Designing a minibinder against a sensor kinase

The target, from a PAS domain-containing sensor histidine kinase of Methylococcaceae: MKMESQEGIWVTDTDWVIFKVNQAFTHITGFSTAEALGQTPNLLRSERHDQGFYAALWHNVNTTGAWQGEIWNRRKNGEDYPAWTSITAVYGDDGAVIYYVGMQSDISQQKTAAAPIEQGLS

The starting binder, of 86 residues: MTKAEFIRELFSSVFKKIRSGEIRNSDDLLRYIEESVDDYFERNIYGEDGEEVDEQKASLKEIFADLLGLNLEDILEKYKKKRKKQ

Co-folded model of the target and the binder:
Amino acid sequence: MKMESQEGIWVTDTDWVIFKVNQAFTHITGFSTAEALGQTPNLLRSERHDQGFYAALWHNVNTTGAWQGEIWNRRKNGEDYPAWTSITAVYGDDGAVIYYVGMQSDISQQKTAAAPIEQGLS
Amino acid sequence: MTKAEFIRELFSSVFKKIRSGEIRNSDDLLRYIEESVDDYFERNIYGEDGEEVDEQKASLKEIFADLLGLNLEDILEKYKKKRKKQ
């Protein structure tokens, strides 16, 4: 991971409602804190994944407490971007989920730099 | 260890320390968060020293402090009552 990239963080309650984001989230996504609060992470949904992809993701988080992988998100300006994403459930002292935390790294620059074959062969 | 895994582990550790009485107030909590985040980056983030790393640490410390601080007094009161009854 490059030194200049930061991870965007969102935190939700147990209903998946965002109540906290960091500055990197606002820079990566283009949504202000005020625009993101009260939404769900579906705010970032792109058309690149079908309903089955999201259903499987939520199932894994609800059953194992975590999910990790590449998600194509959409910024406020409409641009799709690939993000390496980690989503984890956070448990309280009684073992119940109290928050969901998502962390994402915008890997669009890495993909441009790391995929010269696709650009060079054409 | 990913940062998301670290967040989950830190919450578990904070609750353990509140139960034991090692964390008794906001100052104890903040000190523990600071030490834990610094240790995480020292052990897990190689070759990425400098101001960007410091901003990442600060961002994570702030998020932890906000998340744990929202419920800290309720949690402390809960375990204060348990220890009193014991």

The site is mostly a face of the target's strands, where nonpolar I9, V11, F19, V90, V101 and M103 mix with polar side chains, bordered by loops carrying E7, N22 and D93. The binder rests on it with helices 1 and 3, while helix 4 reaches D93. All structures and binding effects here are computed, not measured. Each round mutates the baseline, the best design so far.

1. Problem: Do R8F and E48F together strengthen or weaken the binder's predicted grip? Solution: They weaken it greatly. In the baseline, R8 of helix 1 hydrogen-bonds to target T88 and lies against Y91, while loop residue E48 makes no lasting contact. Phenylalanine cannot supply that bond, a plausible cost, but the variant has no reliable pose and neither mutation is tested alone.

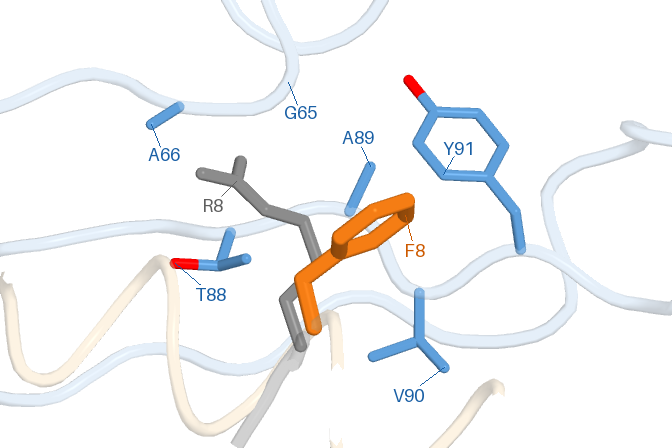
R8F near target T88 and Y91, with the old side chain gray, the new one orange and target residues blue. Here and below, any dashes link polar atoms that lie close in one sampled model; the discussion ignores those that don't recur across predictions.

2. Problem: What happens to binding with F15H and L67Y? Solution: It is predicted to get much weaker. Binder F15, in helix 1, rests on target G92, D93 and I98. Binder L67, in helix 3, nestles against target V11, F19 and Y99, its backbone hydrogen-bonding to Y99. Both replacements add polarity and tyrosine adds bulk, so either might spoil the fit. The model cannot place the variant with confidence.

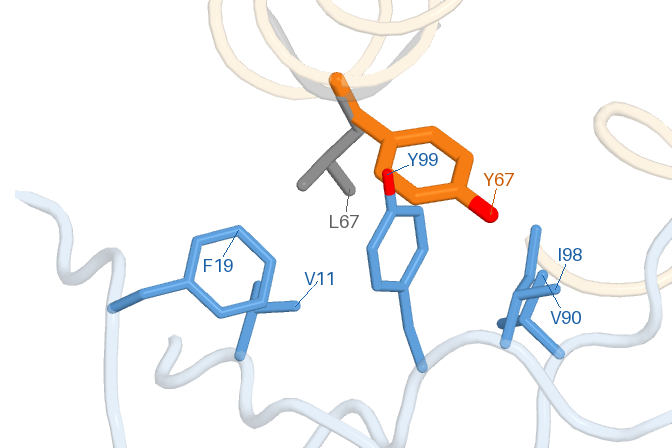
L67Y laid onto the baseline pose, near target V11, F19 and Y99.

3. Problem: Is the R19M, L67R variant a gain or a loss? Solution: A large predicted loss, with no dependable pose. Binder R19, in helix 1, only grazes target D93, though methionine removes a charge that complements it. L67R brings a charge to a largely nonpolar patch. Both L67 variants suggest that leucine suits this spot, but each carries a second mutation.

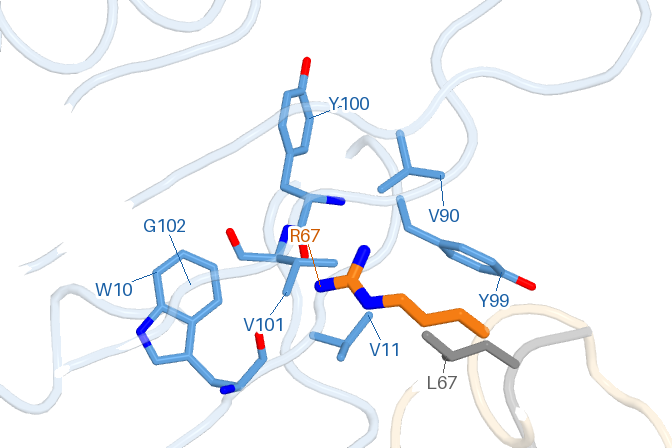
L67R laid onto the baseline pose, near target V11, V90 and Y99.

4. Problem: What is the net effect of I75L? Solution: A predicted gain. Binder I75, in helix 4, has no steady contact, whereas leucine packs against target D93. Leucine branches farther from the backbone and suits helices better, which may help it settle there. The gain comes although binder N71 loses its hydrogen bond to target Y99. I75L joins the baseline.

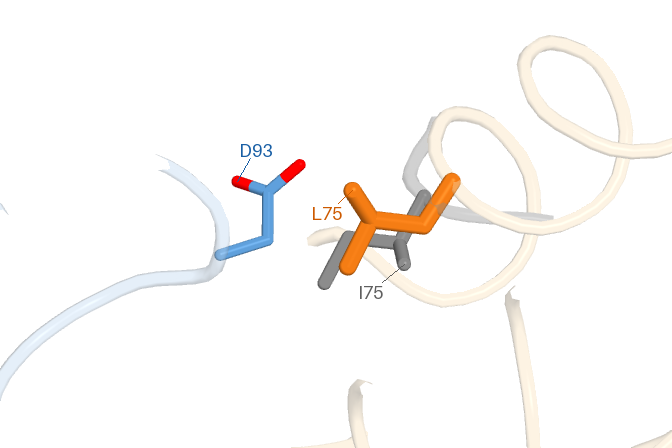
I75L beside target D93.

5. Problem: Is the E51A variant predicted to be the better binder? Solution: No, it is comparable. Neither glutamate nor alanine at this helix 3 position keeps in contact with the target, which probably explains why the charge matters so little. The baseline keeps E51.

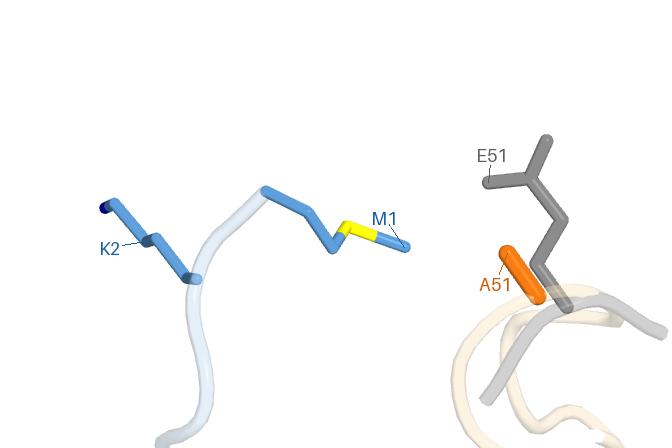
E51A with target M1 and K2.

6. Problem: Does Y79N tighten or loosen the grip? Solution: It loosens it, by prediction. Binder Y79, in helix 4, hydrogen-bonds to target D93, and the shorter asparagine apparently cannot reach. Binder K78 also loses its salt bridge to D93, and binder L67 its backbone bond to target Y99. The return of binder N71's bond to Y99 does not compensate, and Y79 stays.

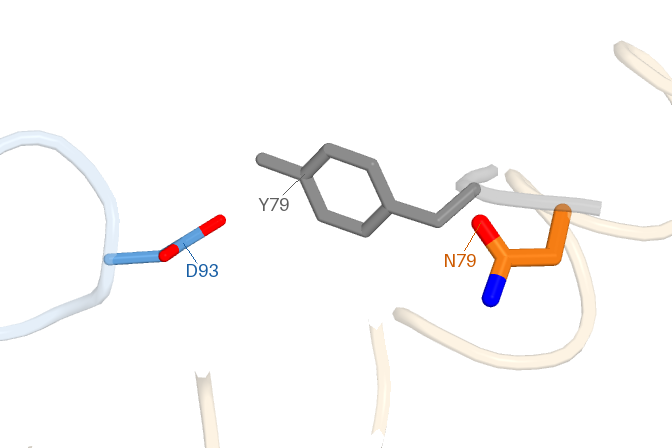
Y79N beside target D93.

7. Problem: What happens to binding if we go with K3S? Solution: The prediction is roughly unchanged. Binder K3, in helix 1, forms a salt bridge with target E7 and packs on M103, while serine keeps only the M103 contact. Binder E55's hydrogen bond to target Q6 also goes. These polar links may be worth little because water competes for them. The mutation is not kept.

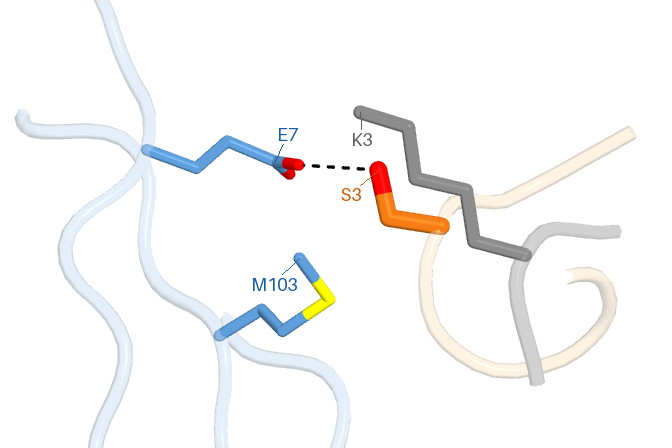
K3S with target E7 and M103.

8. Problem: Is Q56Y a gain or a loss for binding? Solution: A heavy loss in the model. Binder Q56, in helix 3, merely brushes target Q6, so the old contact does not explain the drop. A rigid ring may crowd this edge of the site, but there is no trustworthy pose in which to check.

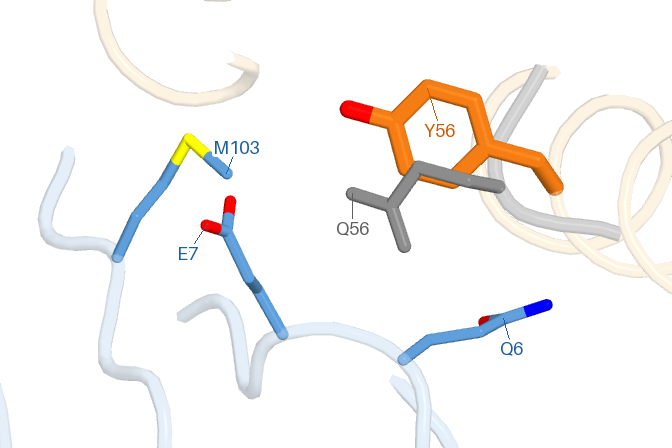
Q56Y near target Q6, E7 and M103.

9. Problem: What is the net effect of F11L with S59F? Solution: A large net loss in predicted binding. Binder F11, in helix 1, covers target V90, I98 and Y99, and binder S59, in helix 3, hydrogen-bonds to target N22. The pair shrinks a nonpolar contact and puts a bulky ring where a small hydroxyl fits. Either could be responsible, and the variant's placement is uncertain.

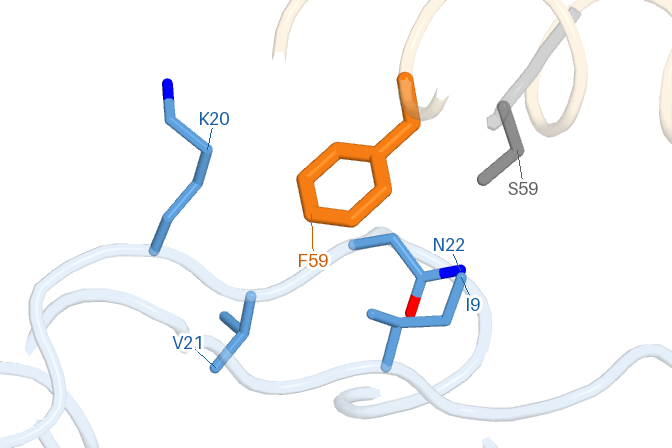
S59F near target I9, K20 and N22.

10. Problem: Is the I7K, E55S variant expected to bind better? Solution: No, far worse, and no convincing pose emerges. Binder I7, in helix 1, packs on target M103, and binder E55, in helix 3, hydrogen-bonds to target Q6. That bond disappears harmlessly in round 7, so a lysine charge against the nonpolar strand face is the likelier cause, though it is not isolated.

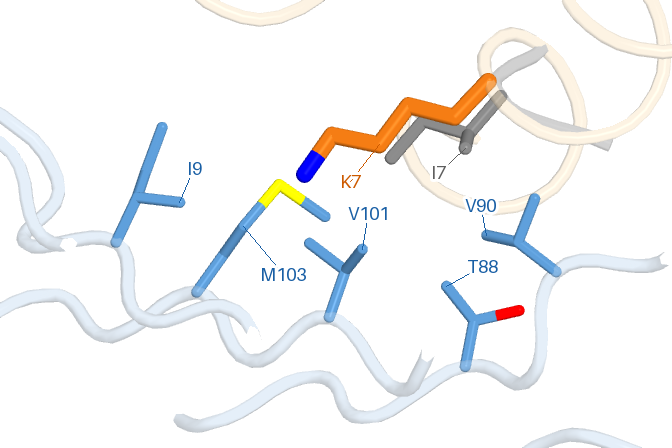
I7K laid onto the baseline pose, near target I9, V101 and M103.

11. Problem: Does L60V strengthen or weaken the grip? Solution: It is predicted to weaken it. Binder L60, in helix 3, lightly touches target I9, and valine instead just skims M103. Binder F15 gains packing on target I98, but binder L67 loses its packing on target Y99 and binder E55 its bond to target Q6. A shorter side chain probably leaves this space underfilled, and L60 is retained.

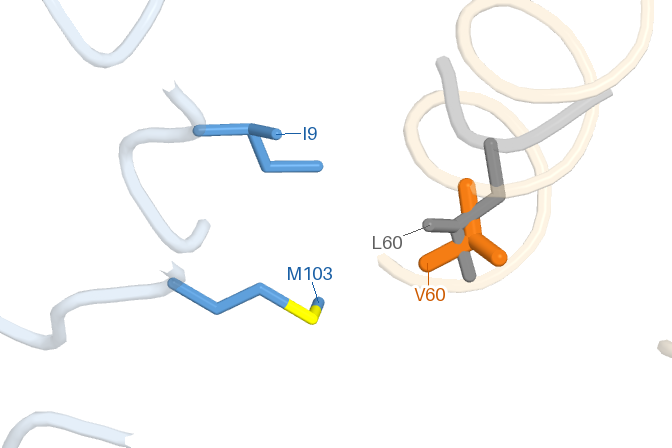
L60V with target I9 and M103.

12. Problem: What happens to binding with A4S? Solution: It improves in the model. Binder A4, in helix 1, sits against target T88. Serine keeps that packing and adds hydrogen bonds to target S86 and T88, although binder I7 slips off target M103. A small hydroxyl seems well matched to these hydroxyl-bearing strand residues. A4S is carried forward.

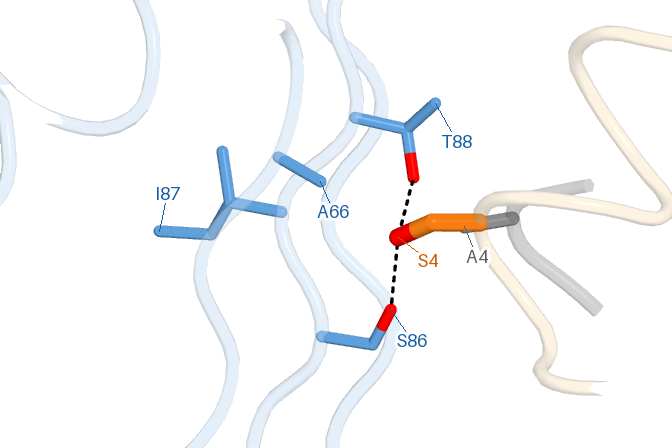
A4S with target S86 and T88.

13. Problem: Is F15L a gain or a loss? Solution: A predicted loss. Leucine packs on target G92 and D93 just as phenylalanine does, and binder R19 even gains a hydrogen bond to the D93 backbone, so the contacts do not account for the result. The broad ring may cover this loop better, which would also fit round 2. F15 stays.

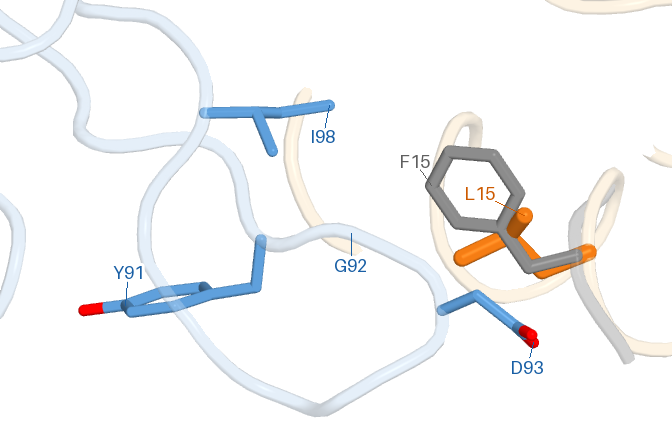
F15L against target G92 and D93, with Y91 and I98.

14. Problem: What is the net effect of L75V? Solution: A large computed loss. Binder L75 packs against target D93, and valine loses that contact. Like the original isoleucine, valine branches next to the backbone, and it is shorter still. Leucine's shape and reach therefore seem to matter, although the lost contact alone hardly explains so steep a fall.

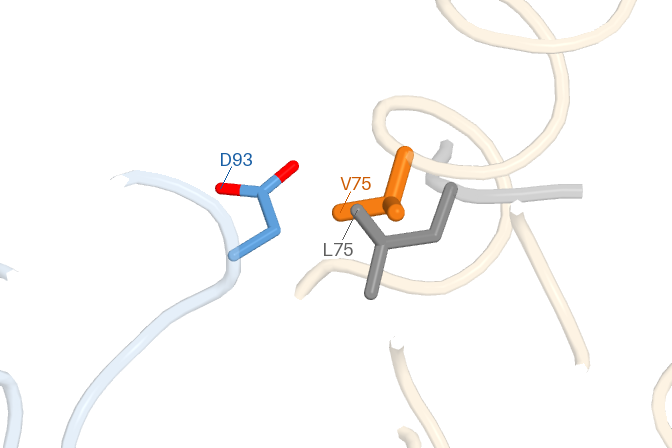
L75V beside target D93.

15. Problem: Is the L60Y variant predicted to be the better binder? Solution: Yes. In the current baseline, L60 packs on target I9 and M103. Tyrosine keeps both, extends onto target E7 and hydrogen-bonds to it. Binder I7 and F64 now pack on target M103, and binder Q56 bonds to the backbone of target S5. Together with round 11, this suggests a space that rewards a long side chain, here with a polar tip for the acidic rim. L60Y enters the baseline.

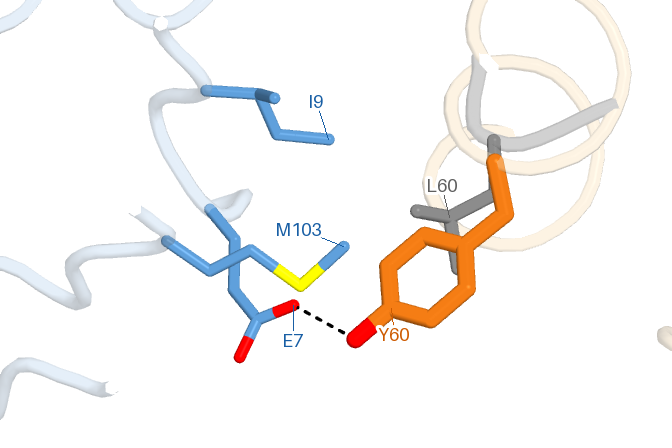
L60Y with target E7, I9 and M103.

16. Problem: Do D49S and L70R strengthen or weaken the grip? Solution: They strengthen it, by prediction. Both lie in binder loops, and position 49 has no steady target contact before or after. Binder L70 packs on target F19 and Y99, whereas arginine keeps only F19. The contacts do not explain the gain. Arginine may lie along the ring while leaving its charge in water, but neither mutation can take the credit alone. Both are kept.

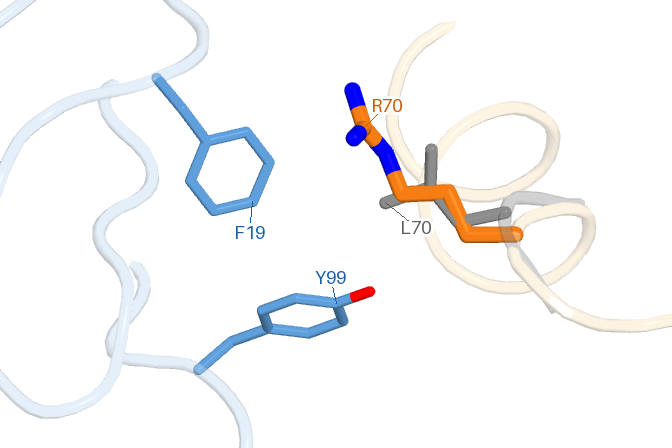
L70R near target F19 and Y99.

The best design overall comes from round 16 and carries A4S, D49S, L60Y, L70R and I75L. It has a confidently modelled interface and is predicted to bind far better than the start.

Its sequence: MTKSEFIRELFSSVFKKIRSGEIRNSDDLLRYIEESVDDYFERNIYGESGEEVDEQKASYKEIFADLLGRNLEDLLEKYKKKRKKQ

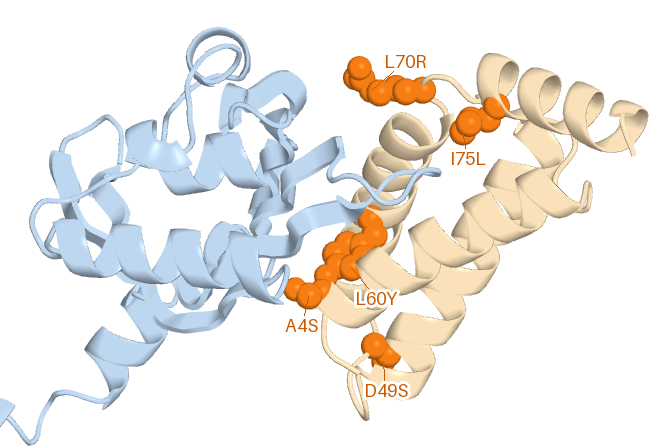
The final complex, with the target pale blue, the binder pale orange and the side chains that differ from the start as orange spheres.

What does this target want? The predictions favor nonpolar side chains across the strand face: binder I7, F11, I63, F64 and L67 over target I9, V11, F19, V90, Y99 and M103. The evidence here comes from the modelled contacts and from paired mutations. Single mutations give firmer support to serine at binder position 4, bonding to target S86 and T88, and tyrosine at 60, spanning target I9 and M103 to reach E7.

Around target D93, the predictions favor phenylalanine at binder position 15, leucine at 75 and tyrosine at 79, accompanied by salt bridges from binder R19 and K78. Along the other edge, binder S59 bonds to target N22, and binder E62 and D66 pair with target K20. Binder positions 3 and 51 tolerate the small replacements tried.

The predictions argue against shortening binder residues 15, 60, 75 or 79, and against tyrosine at 56. Less certainly, they warn against charge at 7 or 67, bulky rings at 59 or 67, shrinking F11 and replacing R8 with phenylalanine.